The binder covers a largely helical face of a pyrin domain-containing protein from Cyprinoidei, a group of fishes. On this surface a small hydrophobic patch lies between a run of basic side chains and a helix bearing both acidic and basic ones. The binder is an antibody Fv, and residues are numbered sequentially along each chain, not by an antibody scheme.

Target: MAFVSEHLLAALDDLDTDKLKRFKWHLKNHYCVSSAALEKADAPDTVDLMRKRFGPEEAVKIMVEILRKMNQNHVAEQLEDKHKQGQAECSTTDPAPDGAESKPIEGKLSVQRNTNII

Starting design: VH: EVQLVESGGGVVQPGRSLRLSCAASGFTFSKYQMHWVRQAPGKGLEWVAVISKKGNLKYYADSVKGRFTISRDNSKSTLYLQMNNLRAEDTAVYYCARRLIDYEGDYIILGDPLAYWGQGTLVTVSS VL: QSVLTQPPSVSAAPGQKVTISCSGSSSNIGSSYVSWYQQLPGTAPKLLIYDDDERASGIPDRFSGSKSGTSATLGITGLQTGDEADYYCGTEDESTRSKVFGGGTKLTVL

Computed backbone of the complex, before any changes:
Amino acid sequence: MAFVSEHLLAALDDLDTDKLKRFKWHLKNHYCVSSAALEKADAPDTVDLMRKRFGPEEAVKIMVEILRKMNQNHVAEQLEDKHKQGQAECSTTDPAPDGAESKPIEGKLSVQRNTNII
Amino acid sequence: EVQLVESGGGVVQPGRSLRLSCAASGFTFSKYQMHWVRQAPGKGLEWVAVISKKGNLKYYADSVKGRFTISRDNSKSTLYLQMNNLRAEDTAVYYCARRLIDYEGDYIILGDPLAYWGQGTLVTVSS
Amino acid sequence: QSVLTQPPSVSAAPGQKVTISCSGSSSNIGSSYVSWYQQLPGTAPKLLIYDDDERASGIPDRFSGSKSGTSATLGITGLQTGDEADYYCGTEDESTRSKVFGGGTKLTVL
Repeated sequence: MAFVSEHLLAALDDLDTDKLKRFKWHLKNHYCVSSAALEKADAPDTVDLMRKRFGPEEAVKIMVEILRKMNQNHVAEQLEDKHKQGQAECSTTDPAPDGAESKPIEGKLSVQRNTNII
Repeated sequence: EVQLVESGGGVVQPGRSLRLSCAASGFTFSKYQMHWVRQAPGKGLEWVAVISKKGNLKYYADSVKGRFTISRDNSKSTLYLQMNNLRAEDTAVYYCARRLIDYEGDYIILGDPLAYWGQGTLVTVSS
Repeated sequence: QSVLTQPPSVSAAPGQKVTISCSGSSSNIGSSYVSWYQQLPGTAPKLLIYDDDERASGIPDRFSGSKSGTSATLGITGLQTGDEADYYCGTEDESTRSKVFGGGTKLTVL
């Protein structure tokens, strides 16, 4: 089973200190991750912040986007490839094609209704 | 100031269709993903649907999949909900809601708070 | 039943403190930020708390949020009669890729 957090961490571990600082700058200024939490965050902390903020699938897409803006295209490609390989063994998650009206939510069976007890 | 104004509610028979609108003002509508949330009379909040800021991604609650379609017209700053094959359990006040902050890119972030809500429009489905 | 469990009602006297719990699972509260909403009678919901413990703009510091594991808590101190409302927790559920709310808690100030 592929763990999204492990793939995200591997990508950030390929960045040196200056590049990680620039990556966090993008998160702060373009993706609205808390400035205070990011100032102290190392690579694992940054992964945890992204997972919690965006969820696993969007965290991968956002990291790839930032890495490409930073011209870290090799790291971005490796992250994409690892993520696709992990999904191919368990199930197919649509690589979110733009313009498609989303019909399938992979593995999603139902949404619990909120019930008013009052 | 941010304003969201829903319209298009009313009384309809089961099996019929209704289209809701939400007119947005006081912010750049095209920068924000938008949601529909409903509340049956005397009941709690139920999330219905979300649409990404460019309109390319849409997610629905299981209770409405295949019957409801969320859409938007960014040139008119308007969010829509097309409701087909209405059932008695669809009776509710329908709110449009905007997330707190924008993000770069055309994503859906479900964990973000719903910071701005309209006053709601009542849909009643009864024979 | 709702995915997130809240007590149906709580009450306390003016000036006192209450807490409202919201219980979920690792696929929602345990992995995602929690928000809290106040709904005054006959009005739309209003955001109180986001990101587990951050107050929305204009919300007084007598409202607070916290989270431990798969449970979140809204705290209200210095209760006022104007705090009588329904309160909802909300978050993402990763397993269903949906937004979920608690069933709501009616606060009565006696």

Every structure and every change in binding described here comes from a computer prediction, not from an experiment.

At the start, the heavy-chain CDR-H3 loop lies across the target's His30, Tyr31, Cys32 and Phe54 and along the helix that includes Glu58 to Lys69. The light chain meets the target's basic run of Arg51, Lys52 and Arg53.

## Step 1: heavy-chain E104D

Glu104 in CDR-H3 hydrogen-bonds to the target's His30, rests against His30 and Tyr31, and forms a salt bridge with Lys69. Shortening it to aspartate leaves predicted affinity about the same. The pose shifts, and only a hydrogen bond to His30 remains, which suggests that the other contacts are dispensable here. The starting design stays in place.

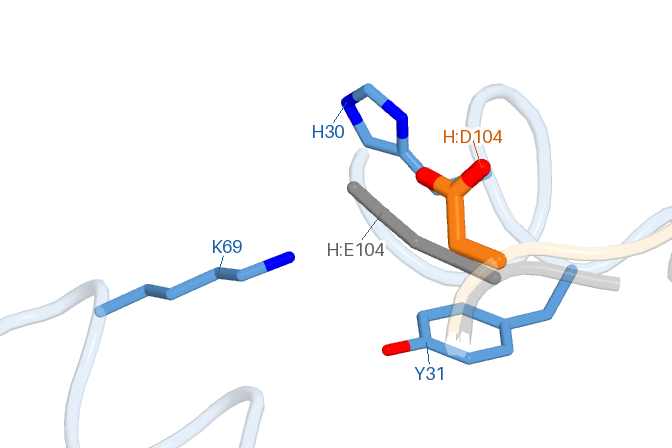
Heavy-chain E104D near the target's His30, Tyr31 and Lys69, with the old side chain gray, the new one orange and target residues blue. Only one of the repeated predictions is pictured each time, with dashes for its possible hydrogen bonds; some don't hold up in repeat predictions, and the text doesn't count them.

## Step 2: light-chain S32Y

Ser32 in CDR-L1 only grazes the target's Lys52. With tyrosine here, predicted affinity rises, and this becomes the best design so far.

The ring lies against Lys52, and an aromatic face plausibly covers lysine's long hydrocarbon stem better than serine can. The binder also moves, so the gain may not all be local. Light-chain Glu94 and Arg97 reach the target's Met1 and Val111 respectively, while heavy-chain Asp112 loses its salt bridge to the target's Arg53.

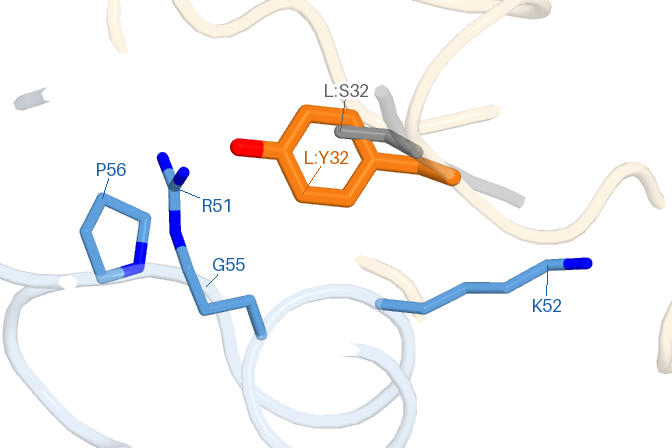
Light-chain S32Y with the target's Arg51, Lys52, Gly55 and Pro56.

## Step 3: light-chain T96S

Thr96 in CDR-L3 has no lasting contact with the target. Removing its methyl group makes little difference to predicted affinity, and the edit is not kept. Serine finds no partner either. The pose shifts and the new contacts with the target's Met1 and Val111 disappear, so these probably contribute little.

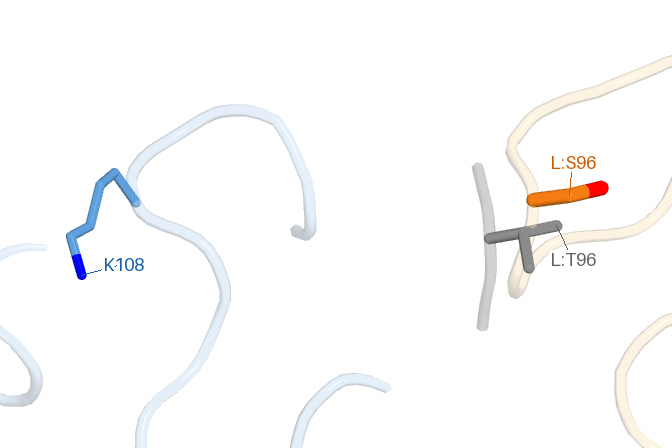
Light-chain T96S with the target's Lys108.

## Step 4: heavy-chain Y107R

Tyr107 in CDR-H3 lies along the target's Glu58, Lys61, Ile62 and Glu65, and hydrogen-bonds to Glu65. With arginine, predicted affinity is essentially unchanged, so tyrosine stays.

Arginine still touches Glu58 and Ile62 and forms salt bridges with both glutamates. In the shifted pose, however, light-chain Asp52 loses its salt bridge to the target's Lys52, and heavy-chain Glu104 no longer rests on His30. Gains and losses may simply cancel.

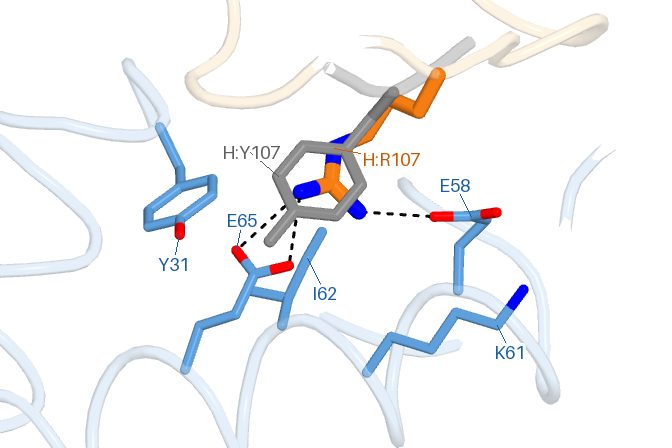
Heavy-chain Y107R among the target's Tyr31, Glu58, Lys61, Ile62 and Glu65.

## Step 5: light-chain D51E

Asp51 in CDR-L2 forms a salt bridge with the target's Arg53. Glutamate keeps the charge and adds a methylene group. Predicted affinity falls sharply, and the edit is dropped.

The model cannot place this variant reliably, so there are no new contacts to read. One possibility is that the site only accommodates a carboxylate on a short side chain. A chemically conservative edit can still be a large geometric change.

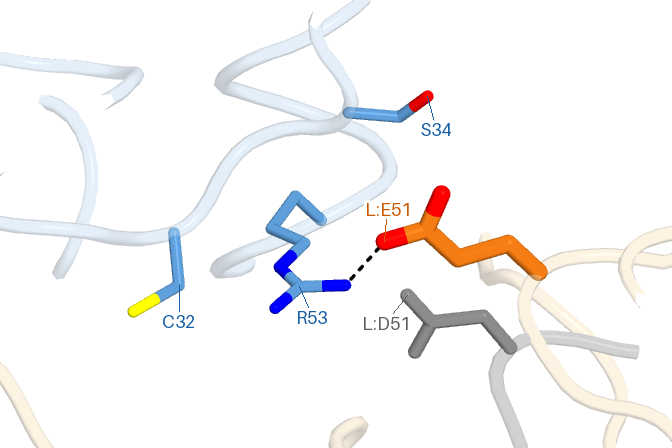
Light-chain D51E with the target's Cys32, Ser34 and Arg53.

## Step 6: light-chain R97S

Arg97 in CDR-L3 touches the target's Glu57, along with Pro104, Val111, Gln112 and Arg113 toward the target's C-terminus. Serine is predicted to diminish binding greatly, and arginine is retained. No dependable pose emerges. Serine lacks both arginine's reach and its positive charge, and either could matter near Glu57.

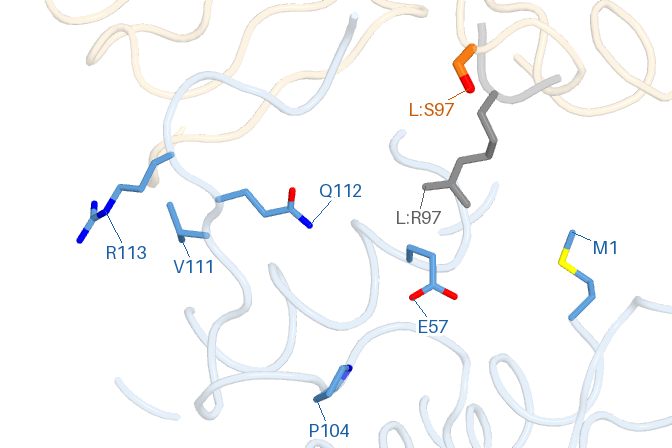
Light-chain R97S with the target's Met1, Glu57, Pro104, Val111, Gln112 and Arg113.

## Step 7: light-chain R97Q

The same Arg97, lying against the target's Glu57 and C-terminal stretch, now becomes glutamine. Predicted affinity is lower, though the drop is smaller than with serine, and this edit is also set aside.

The pose is again uncertain. A longer neutral side chain may recover part of what serine loses, but the two results together suggest a need for arginine's charge, its full length, or both.

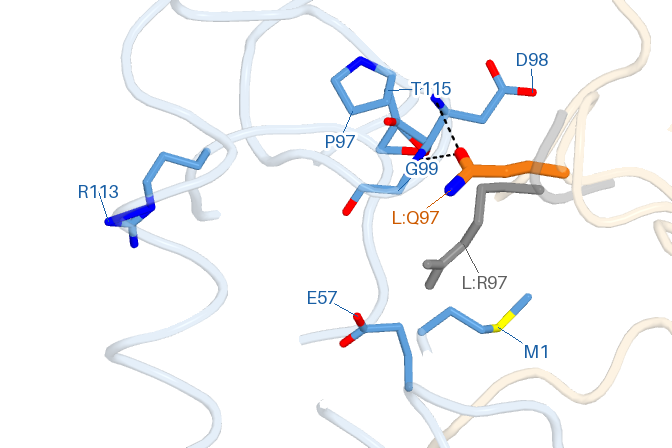
Light-chain R97Q with target residues including Met1, Glu57, Asp98 and Arg113.

## Step 8: heavy-chain I101Q

Ile101 in CDR-H3 sits against the target's Cys32. Glutamine is predicted to boost binding, and the edit joins light-chain S32Y in the best design so far.

Glutamine touches the same cysteine. As the pose shifts, light-chain Tyr32 slips off the target's Lys52, and light-chain Arg97 leaves Val111. These contacts do not explain the gain, although an amide may suit a partly exposed position better than a branched hydrocarbon does.

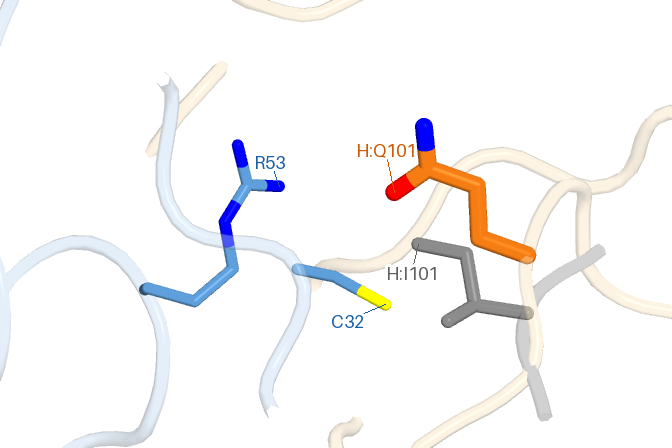
Heavy-chain I101Q beside the target's Cys32 and Arg53.

## Step 9: heavy-chain L57F

Leu57 in CDR-H2 makes no persistent contact with the target. When it becomes phenylalanine, predicted affinity falls, so leucine stays. The ring gains no steady contact either, yet the pose changes. The cause is unclear and may be indirect, through the shape of the antibody's loops.

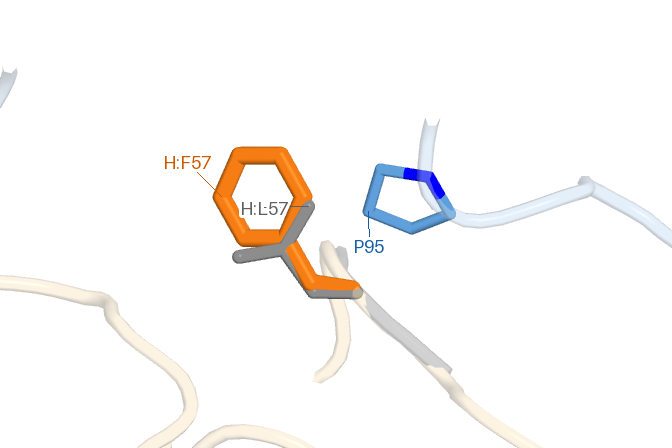
Heavy-chain L57F with the target's Pro95, the old binder overlaid on the new pose.

## Step 10: heavy-chain P113L

Pro113 in CDR-H3 also lacks a steady partner on the target. Predicted affinity is lower with leucine, and the edit is discarded.

Leucine just brushes the target's Arg53, and in the altered pose heavy-chain Ile109 meets that arginine too. Added contact is evidently not enough. Proline restricts the backbone, and it may hold the loop in a shape that serves its neighbor, heavy-chain Asp112.

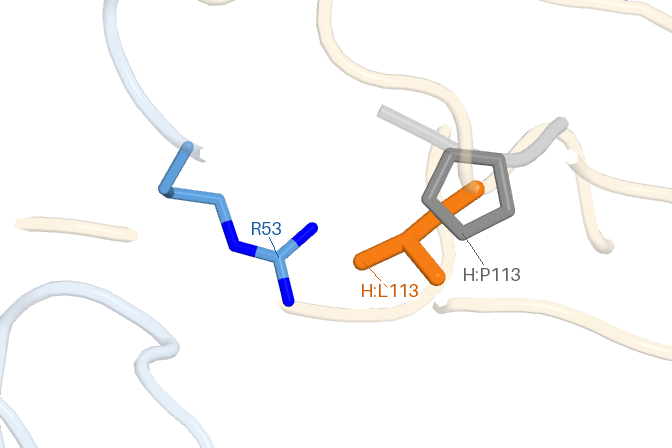
Heavy-chain P113L near the target's Arg53, the old binder overlaid on the new pose.

## Step 11: heavy-chain Y103I

Tyr103 in CDR-H3 now rests on the target's Tyr31 and Cys32. With isoleucine, predicted affinity is higher, and the edit is carried forward.

Isoleucine keeps both partners, and the pose adjusts so that light-chain Tyr32 returns to the target's Lys52. A compact hydrophobic side chain may fill this patch adequately while letting the rest of the binder settle better.

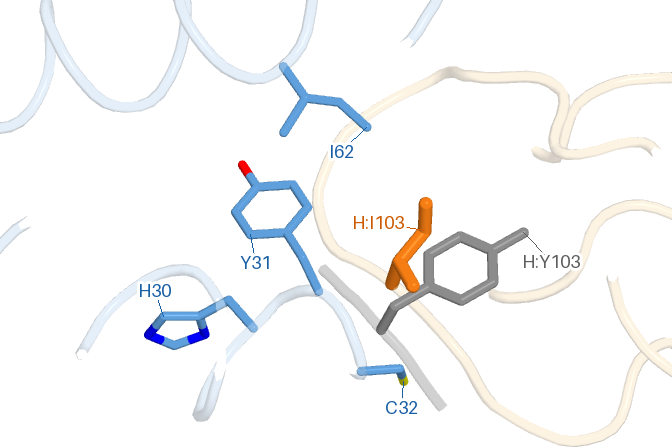
Heavy-chain Y103I with the target's His30, Tyr31, Cys32 and Ile62.

## Step 12: heavy-chain I108E

Ile108 in CDR-H3 hydrogen-bonds through its backbone to the target's Glu58. On changing it to glutamate, predicted affinity falls steeply, and isoleucine is kept.

The variant has no trustworthy pose. Glutamate could in principle make the same backbone bond, but it would bring negative charge close to Glu58 and remove a hydrophobic side chain that may support the loop.

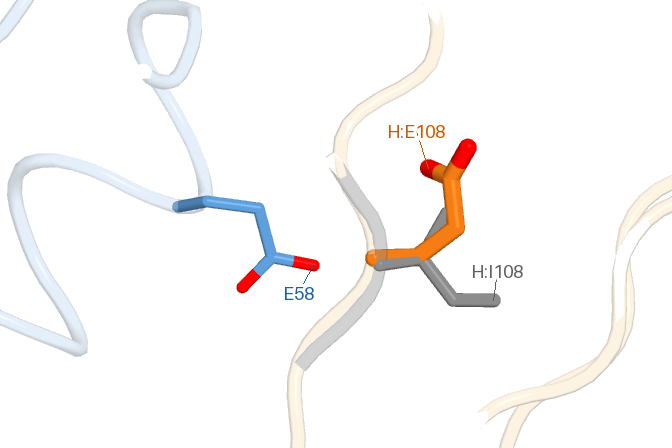
Heavy-chain I108E with the target's Glu58, the variant overlaid on the earlier design's pose.

## Step 13: heavy-chain E104D

The edit from step 1 returns in a changed background. Glu104 still engages the target's His30, Tyr31 and Lys69, and also lies near the like-charged Glu65. Predicted affinity holds roughly level, and glutamate stays.

This time aspartate preserves the hydrogen bonds, the packing and the salt bridge in a shifted pose, without crowding Glu65. Unlike light-chain position 51, this site appears to accept either acid.

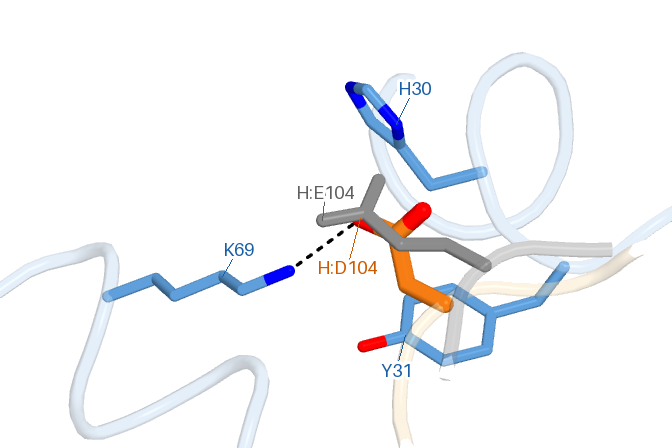
Heavy-chain E104D with the target's His30, Tyr31 and Lys69.

## Step 14: light-chain E92R

Glu92 in CDR-L3 makes only glancing contact with the target's Gly55. Reversing its charge with arginine is predicted to boost binding, giving a new best design so far.

Arginine hydrogen-bonds to the backbone of the target's Phe54, while the pose shifts and heavy-chain Tyr107 stops touching the target's Glu58. Arginine can donate a hydrogen bond to a backbone carbonyl, which a charged glutamate cannot. Its positive charge may also suit the nearby Glu58.

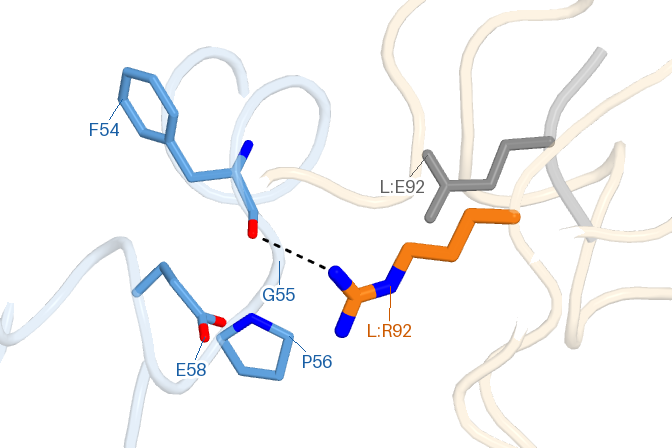
Light-chain E92R with the target's Phe54, Gly55, Pro56 and Glu58.

## What this target wants

The best design overall carries heavy-chain I101Q and Y103I with light-chain S32Y and E92R. Its predicted affinity is far higher than that of the starting design, and its interface is modelled with confidence.

Final design: VH: EVQLVESGGGVVQPGRSLRLSCAASGFTFSKYQMHWVRQAPGKGLEWVAVISKKGNLKYYADSVKGRFTISRDNSKSTLYLQMNNLRAEDTAVYYCARRLQDIEGDYIILGDPLAYWGQGTLVTVSS VL: QSVLTQPPSVSAAPGQKVTISCSGSSSNIGSYYVSWYQQLPGTAPKLLIYDDDERASGIPDRFSGSKSGTSATLGITGLQTGDEADYYCGTRDESTRSKVFGGGTKLTVL

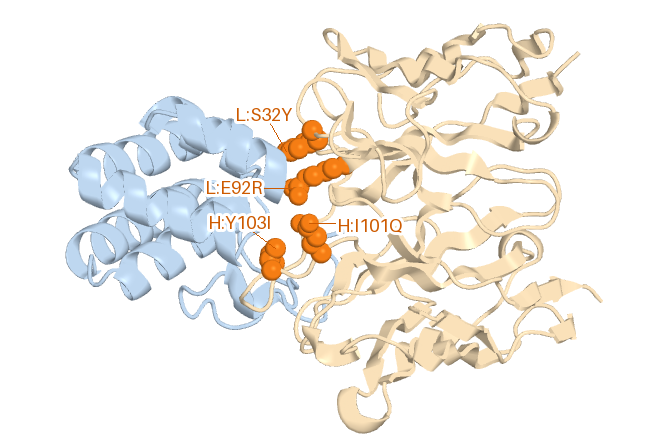
The whole final complex, with the target pale blue, the binder pale orange and side chains that differ from the start shown as orange spheres.

On the heavy chain, the predictions favor glutamine at 101 and a compact hydrophobic residue at 103, over the target's Tyr31 and Cys32. Position 104 takes either acid facing the target's His30 and Lys69, and 107 takes tyrosine or arginine along the helix bearing Glu65. Heavy-chain Ile109 covers the target's Phe54 and Asp112 pairs with its Arg53, though neither is tested by an edit.

On the light chain, they favor tyrosine at 32 against the target's Lys52, a short acid at 51 for Arg53, and arginine at 92 for the backbone of Phe54. The untested light-chain Tyr33 and Asp52 also engage this basic run. Light-chain Arg97 is worth keeping, even though it is not among the final design's steady contacts.

The predictions argue against lengthening light-chain Asp51, swapping light-chain Arg97 for a shorter neutral residue, or putting an acid at heavy-chain 108 near the target's Glu58. They also disfavor bulkier replacements for heavy-chain Leu57 and Pro113, which seem to matter without steadily touching the target.